# Designing a minibinder against a bacterial YhcH/YjgK/YiaL family protein

Target sequence: MVIDYLENARKYHSLGENIEKAFRFLLDTDLNTLENGKHVLDGDRMFAIVQEYETKDPDQEKMESHKKYIDVQYVVSGEERMGHAFLQKQIPSRPYNPEDDYMLFDEAPDFFTVVKKGMFTIFFPEDLHMPCIQNGSSAHVKKIVFKIAV

Starting binder sequence: GKDEERISKEEEIDMKNVTNREMQRILERRVEEWAKENGYELLSFGVVFKRRNGKWIAEYKFRIKRRQ

The predicted pose of the binder on its target:
């Protein structure tokens, strides 16, 4: 996984054209007025999901992974914790759903990290992740999740 | 424009063992199915998940237009 501030995004442009395009979109767009929901950026190769929610207790979430898409998650406002573990030999508790590109795992994350306003994470298919977790108390978060085809 | 409608709904939801993305997809598919059955095309869908009095509430907004 990657975690950094948007101001440092240039370090990661070589990971792919659509990863760089995600960072450019973040810099060029008025994020506070961007409507919630799906925004198509390059057919099914790249889209963004704009989300708003109140953060949850970790006992209310599960780790997830994706097969078809890389996640670039950017916190527009608020903050959350994101749990992480490497996908190795774990058996999903909810098998892969090809329509929505996810599977779920009952294992707890190996660690949590705080992702604040202006920070992003990159989750590859091998990154089990548990986003949307409160940091001390529940808070309102606006987040953009880019889905970038592998 | 002129044929587009904006609709807002709220409902109590159960988020136990359901991720935010899963719930968003469940709600979006319900709205899309309703739209198709009633002669509309779904143009956009968005949701906000809130807590109110210890319960989870989904506030979802969508745009539709009449097919051809």
């Amino acid at each position: 996984m990657v975690i950094d501030y948007l101001e440092n995004a240039r370090k990661y442009h070589s990971l792919g054209e659509n990863i760089e395009k995600a960072f450019r979109f973040l810099l060029d767009t008025d994020l506070n007025t961007l409507e919630n929901g799906k925004h198509v950026l390059d057919g099914d190769r790249m889209f963004a999901i704009v989300q708003e929610y109140e953060t949850k207790d970790p006992d209310q979430e599960k780790m997830e992974s994706h097969k078809k898409y890389i996640d670039v998650q950017y916190v527009v406002s608020g903050e959350e914790r994101m749990g992480h573990a490497f996908l190795q030999k774990q058996i999903p508790s909810r098998p892969y759903n090809p329509e929505d590109d996810y599977m779920l795992f009952d294992e707890a994350p190996d660690f949590f990290t705080v992702v604040k306003k202006g920070m992003f994470t990159i989750f590859f298919p091998e990154d089990l992740h548990m986003p949307c977790i409160q940091n001390g108390s529940s808070a309102h978060v606006k987040k953009i999740v880019f889905k970038i085809a592998v | 424009g002129k044929d587009e409608e904006r609709i807002s709904k709220e409902e109590e939801i159960d988020m136990k063992n359901v991720t935010n993305r899963e719930m968003q997809r469940i709600l979006e598919r319900r709205v899309e199915e309703w739209a198709k059955e009633n002669g509309y095309e779904l143009l956009s869908f968005g949701v906000v998940f809130k807590r109110r009095n210890g319960k989870w509430i989904a506030e979802y907004k969508f745009r539709i237009k009449r097919r051809q």

All structures and binding effects here come from computer modelling, and none has been measured.

## The binder's helix

What happens on changing the binder's asparagine 20 to aspartate?

Prediction: Predicted binding is greatly reduced, and the starting design remains the incumbent, the best so far. Asn20, at the start of the helix, hydrogen-bonds to the target's Lys56. Aspartate might seem a natural partner for lysine, but the mutant cannot be placed reliably on the target, so no contacts explain the loss.

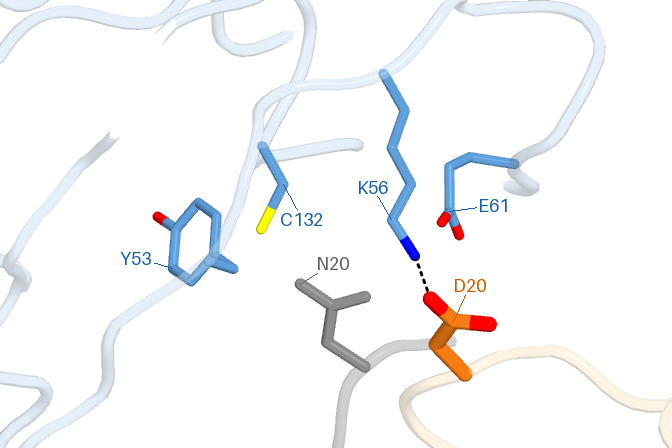
Asparagine 20 to aspartate, with the old side chain in gray, the new one in orange and target residues Tyr53, Lys56, Glu61 and Cys132 in blue. These views use one predicted model apiece and draw its polar contacts as dashes; the text follows the consensus of the predictions, so the two can differ.

How does changing asparagine 20 to glutamine compare?

Prediction: This mutant scores below the incumbent and is dropped. Glutamine keeps the amide that Asn20 offers the target's Lys56 but adds one carbon, and the binding arrangement is again uncertain. Together, the two substitutions suggest that both length and chemistry matter here.

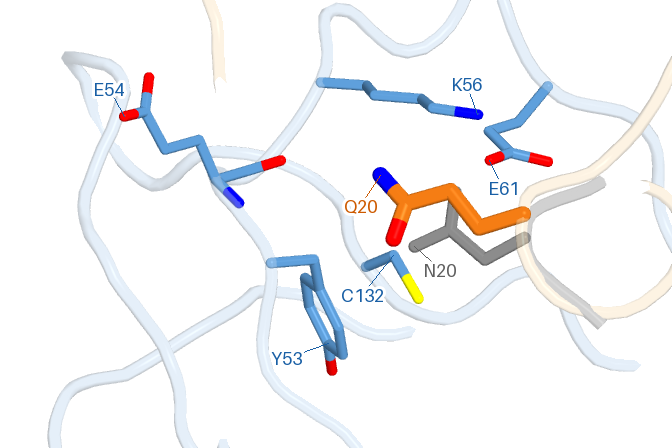
Asparagine 20 to glutamine, laid onto the earlier design's pose, near target residues Tyr53, Lys56 and Cys132.

Further along the helix, what comes of changing arginine 29 to methionine?

Prediction: Predicted affinity decreases, so Arg29 stays. The arginine forms a salt bridge with Asp100 in a target loop, whereas methionine finds no lasting partner. This acidic spot appears to reward a positive charge at position 29.

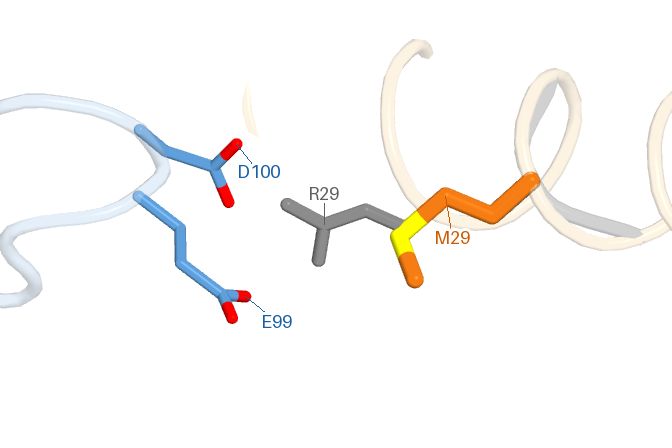
Arginine 29 to methionine, beside target residues Glu99 and Asp100.

What about changing arginine 21 to methionine?

Prediction: Predicted binding is improved, and this mutant becomes the incumbent. Arg21 holds its positive charge close to the target's Lys147, while Met21 rests against Ile49 on a target strand. The gain probably comes from trading repulsion for hydrophobic contact. The same substitution thus has opposite effects at positions 21 and 29, which face different surroundings.

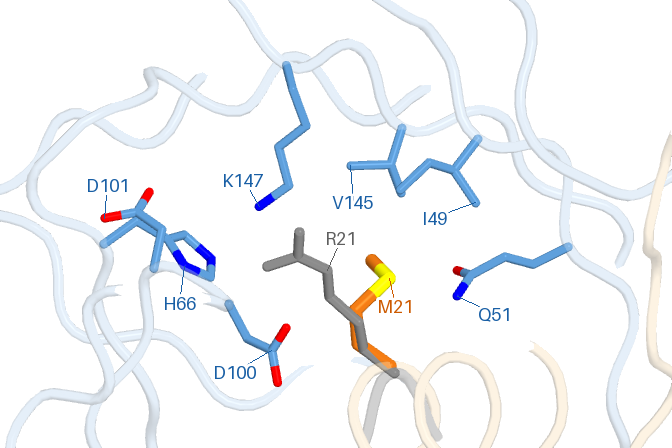
Arginine 21 to methionine, among target residues including Ile49, Gln51, Val145 and Lys147.

## The pairing strand and its adjoining loop

On the binder's second strand, what follows from changing glycine 46 to tryptophan?

Prediction: The mutant is expected to be a weaker binder than the Met21 incumbent and is set aside. Gly46 only grazes the target's loop residues Asn36 and Gly37. Tryptophan leans on Asn36, but the salt bridge from the binder's Arg6 to the target's Glu35 disappears, perhaps because the large ring shifts the binder.

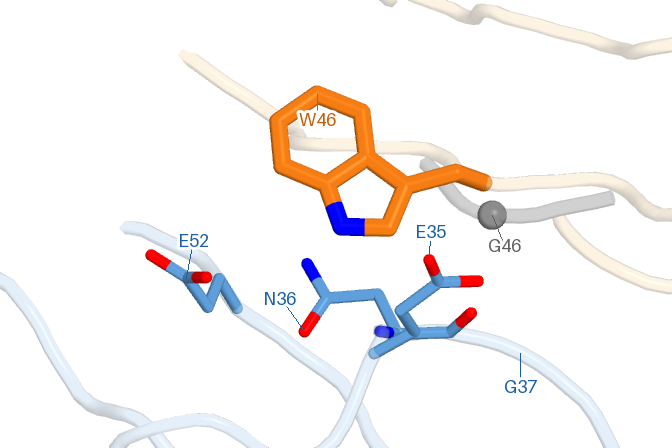
Glycine 46 to tryptophan, with target residues Glu35, Asn36, Gly37 and Glu52.

What is the effect of changing glycine 46 to tyrosine?

Prediction: Predicted binding is much weaker, and the incumbent stands. Where glycine permits a close approach to the target loop, tyrosine leaves the binder without a dependable placement. Crowding is plausible, though no contacts confirm it.

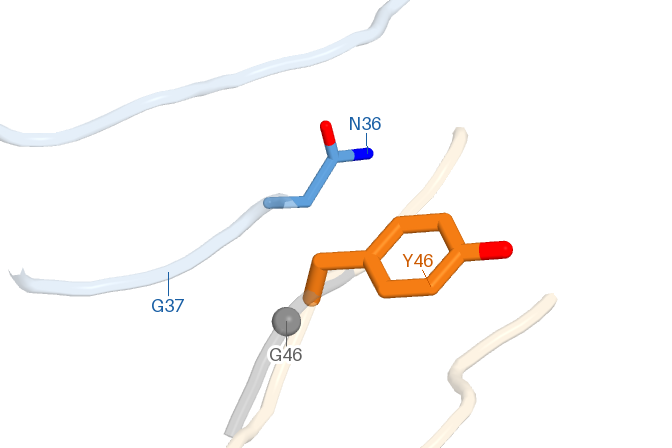
Glycine 46 to tyrosine, next to target residues Asn36 and Gly37.

And what of changing glycine 46 to leucine?

Prediction: Predicted affinity decreases sharply, so Gly46 is retained. This complex is also too uncertain to read. All three replacements suggest that glycine's small size or backbone freedom suits the spot beside the target's Asn36 and Gly37. Bulk alone cannot explain their order, since tryptophan, the largest, costs least.

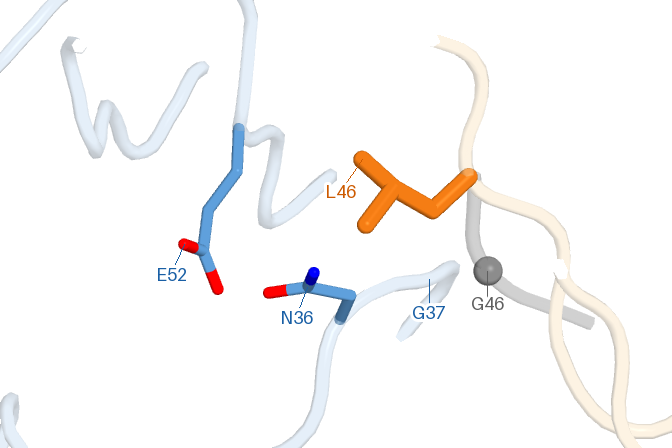
Glycine 46 to leucine, with target residues Asn36, Gly37 and Glu52.

In the loop after this strand, what does changing asparagine 53 to aspartate do?

Prediction: Predicted binding is essentially unchanged, and the substitution is not adopted. Neither residue engages the target consistently, which may explain why the new charge is tolerated. A backbone hydrogen bond between the binder's Arg51 and the target's Glu54 is lost without evident cost.

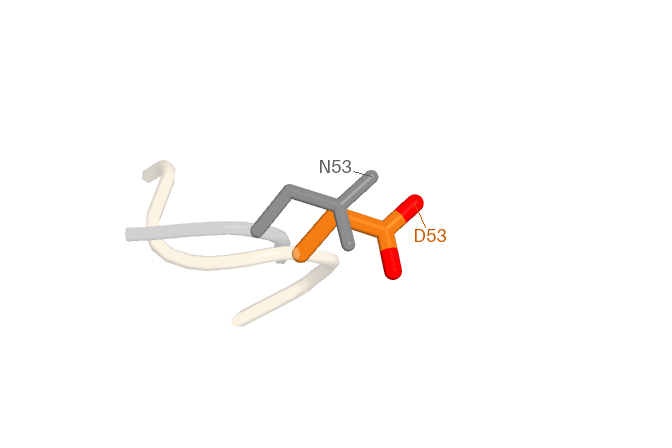
Asparagine 53 to aspartate, with no target residue near enough to draw.

How does the design respond to changing lysine 50 to arginine?

Prediction: It scores about level with the incumbent, which keeps Lys50. Lysine at this strand position brushes the target's Glu54, and arginine lies more fully against it. No salt bridge appears, and the extra contact seems to add little.

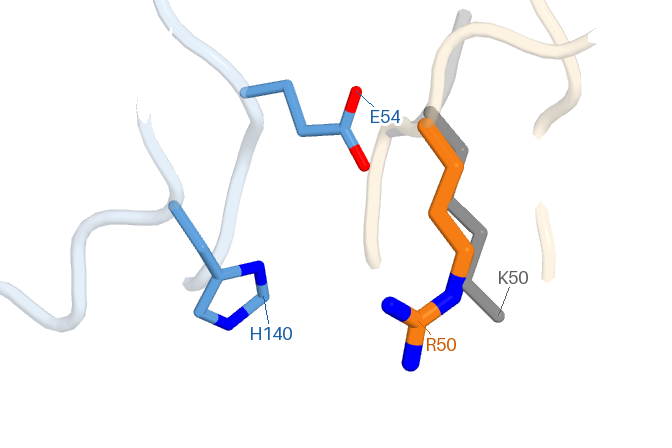
Lysine 50 to arginine, near target residues Glu54 and His140.

What results from changing the neighboring phenylalanine 49 to arginine?

Prediction: Predicted binding is reduced, and Phe49 stays. Its backbone pairs with the target strand at Glu52 and Glu54, while its ring lies against the target's Tyr53. Arginine keeps the Tyr53 contact and the bonding to Glu54, but loses the Glu52 pairing and brings positive charge up to the target's Lys56. The binder's Asn20 also loses its hydrogen bond to that lysine, so repulsion may unsettle the whole cluster.

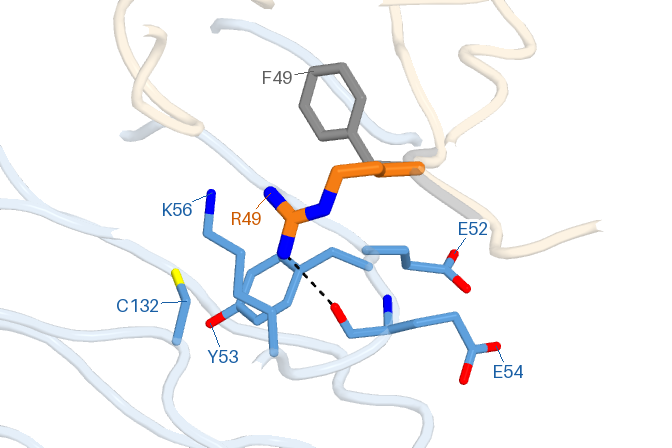
Phenylalanine 49 to arginine, with target residues Glu52, Tyr53, Glu54 and Lys56.

## The helix and the loop leading into it

Back on the helix, what happens on changing arginine 25 to tyrosine?

Prediction: Predicted affinity increases, and Tyr25 joins Met21 in the incumbent. Arg25 lies against the target's Asp100 and hydrogen-bonds to its backbone. Tyrosine still touches Asp100 and also reaches the target's Ile49. Elsewhere, the binder's Asn20 and Met21 gain contacts with the target's Cys132 and Val145, respectively, suggesting that the helix sits more snugly.

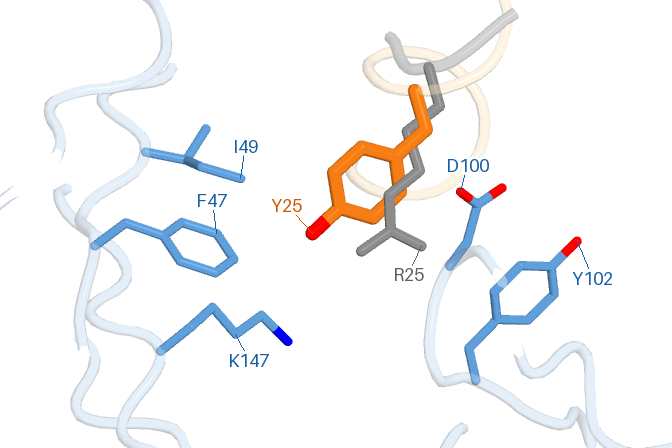
Arginine 25 to tyrosine, among target residues Phe47, Ile49, Asp100, Tyr102 and Lys147.

In the loop before the helix, what comes of changing methionine 15 to phenylalanine?

Prediction: This mutant is expected to be a stronger binder, and the incumbent now carries Phe15, Met21 and Tyr25. Met15 only skims the target's Lys56, whereas phenylalanine settles against it, plausibly offering a flat face to the lysine's hydrocarbon stem. The binder's Thr19 and Met21 gain contact with the target's Tyr102, and the binder's Asn20 adds a backbone hydrogen bond to the target's Gln51. These gains apparently outweigh a lost hydrogen bond from the binder's Glu22 to Tyr102.

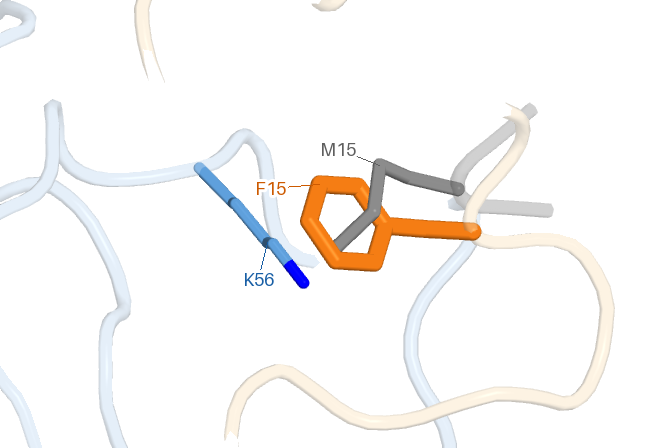
Methionine 15 to phenylalanine, beside the target's Lys56.

## Around the target's Tyr53 and Glu54

With this incumbent, what does changing the binder's lysine 50 to arginine do?

Prediction: Predicted binding is again about the same, and Lys50 remains. Both side chains make only glancing contact with the target's Glu54, and arginine also brushes the target's His140. The choice between these two basic residues appears unimportant in either background.

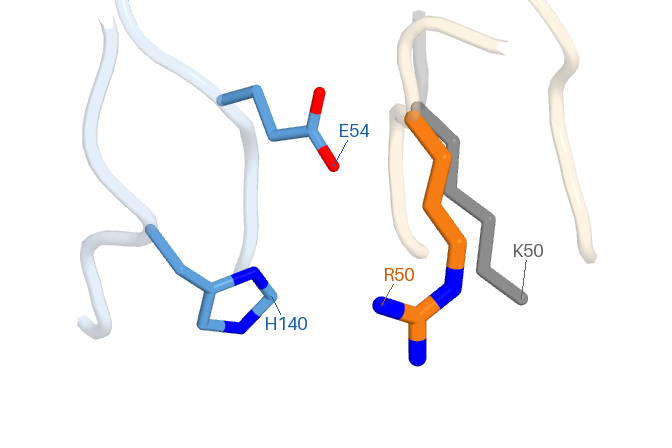
Lysine 50 to arginine, with target residues Glu54 and His140.

What is the effect of changing asparagine 20 to arginine?

Prediction: The mutant scores far below the incumbent and is discarded. Asn20 touches the target's Cys132 and hydrogen-bonds to its Gln51 and Lys56. Arginine keeps the Cys132 contact, meets the target's Tyr53 and forms a salt bridge with its Glu61, but gives up both hydrogen bonds and puts like charge near Lys56. The new salt bridge seems poor compensation for the fit of a short, neutral amide.

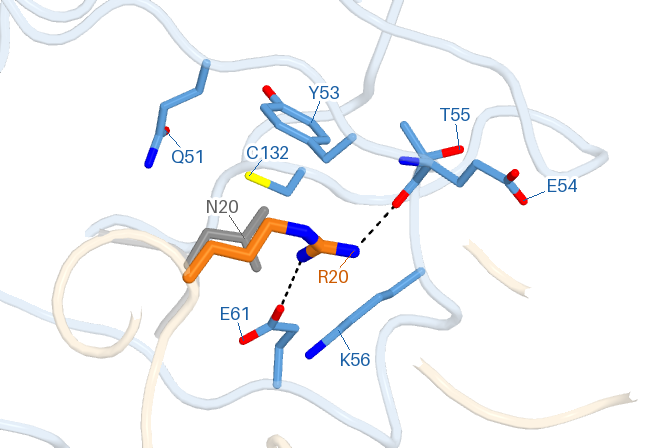
Arginine in place of asparagine 20, among target residues including Gln51, Tyr53, Lys56, Glu61 and Cys132.

How does the design fare on changing phenylalanine 49 to glutamate?

Prediction: Predicted binding is far weaker, so Phe49 is kept. Glutamate preserves the strand pairing and the contact with the target's Tyr53, and even forms a salt bridge with its Lys56. However, the binder's Asn20 and Met21 lose contacts with the target's Gln51, and the target's Tyr102 loses the binder's Thr19 while regaining its Glu22. Since both charges fare poorly at position 49, the site probably prefers a nonpolar ring.

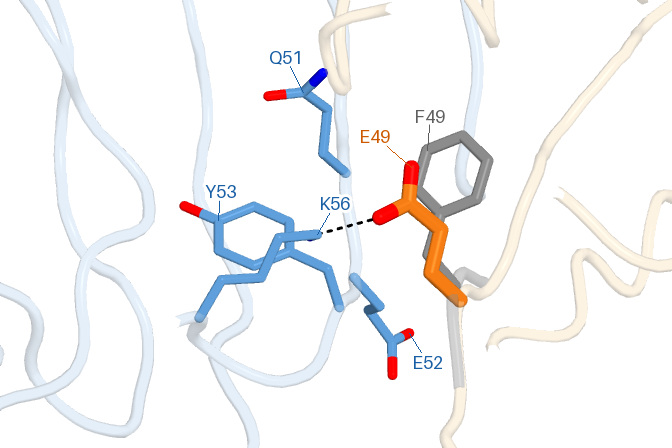
Phenylalanine 49 to glutamate, with target residues Gln51, Glu52, Tyr53 and Lys56.

## Facing the target's loops

What follows from changing the binder's phenylalanine 15 to isoleucine?

Prediction: Predicted affinity decreases, and the incumbent holds. Isoleucine keeps the contact with the target's Lys56 and adds its Gln60. Despite some gains elsewhere, the binder's Thr19 and Met21 part from the target's Tyr102, and Met21 also leaves the target's Gln51. With methionine and isoleucine both behind phenylalanine, ring shape may matter beyond hydrophobicity alone.

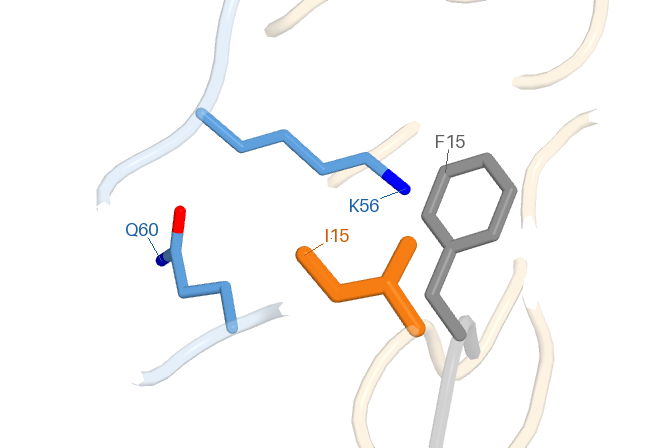
Phenylalanine 15 to isoleucine, near target residues Lys56 and Gln60.

In the same binder loop, what about changing threonine 19 to tyrosine?

Prediction: Predicted binding is greatly reduced, so Thr19 stays. Threonine sits against the target's Tyr102, whereas tyrosine reaches instead to the target's Gln60, Glu61, Lys62 and Leu104. The binder's Asn20 loses its backbone hydrogen bond to the target's Gln51. The larger side chain touches more residues but may displace the start of the helix.

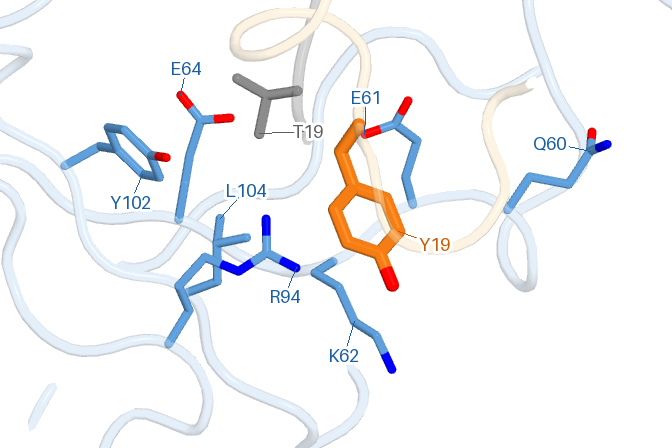
Threonine 19 to tyrosine, among target residues including Gln60, Glu61, Lys62, Tyr102 and Leu104.

With Phe15 present, what happens on returning tyrosine 25 to arginine?

Prediction: The mutant scores below the incumbent, and Tyr25 is retained. In this background tyrosine's only clear contact is the target's Asp100, which arginine keeps while adding a salt bridge. Yet the binder's Thr19, Asn20 and Met21 lose their respective contacts with the target's Tyr102, Gln51 and Ile49, and gains elsewhere do not compensate. Tyrosine's advantage probably lies in how it seats the helix.

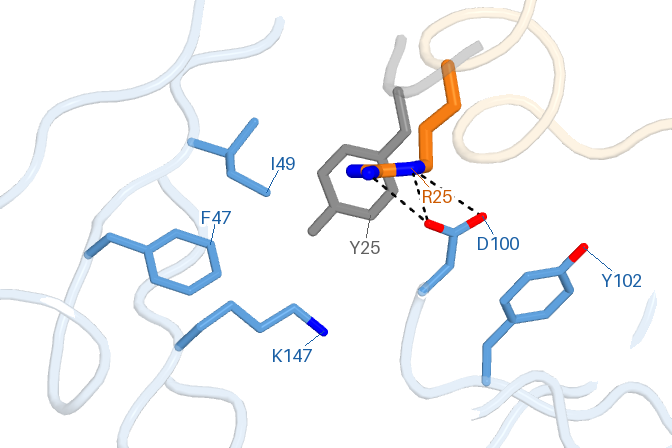
Tyrosine 25 to arginine, with target residues Phe47, Ile49, Asp100, Tyr102 and Lys147.

## The whole interface

The best design overall carries three substitutions: methionine 15 to phenylalanine, arginine 21 to methionine and arginine 25 to tyrosine. Its predicted binding is far stronger than that of the starting design, and its interface is modelled with confidence.

Final binder sequence: GKDEERISKEEEIDFKNVTNMEMQYILERRVEEWAKENGYELLSFGVVFKRRNGKWIAEYKFRIKRRQ

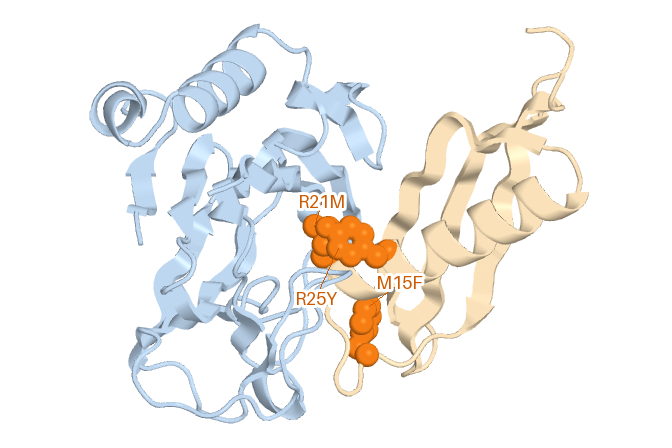
The final complex, with the target in pale blue, the binder in pale orange and the side chains that differ from the start as orange spheres.

On the binder's helix, the predictions favor a hydrophobic side chain at position 21, where methionine meets the target's Ile49, Gln51, Tyr102 and Val145, and an aromatic one at 25. Position 20 calls for asparagine's short amide, and position 29 for a positive charge toward the target's Glu99 and Asp100. The binder's Asn17 and Glu22 also engage the target's Arg94, and the binder's Gln24 meets Gln51, though no substitution tests these three.

On the strand, the predictions favor backbone pairing with the target's Glu52 and Glu54, phenylalanine at 49 against the target's Tyr53, and glycine at 46. In the loop before the helix, they favor an aromatic ring at 15 against the target's Lys56 and a compact threonine at 19. Binder positions 50 and 53 tolerate the similar residues tried.

They disfavor charge at binder positions 20 and 49, extra length at 20, arginine at 21 and 25, and bulky residues at 19 and 46. A new salt bridge or a wider spread of contacts is not expected to help when it loosens the helix's hold around the target's Gln51 and Tyr102.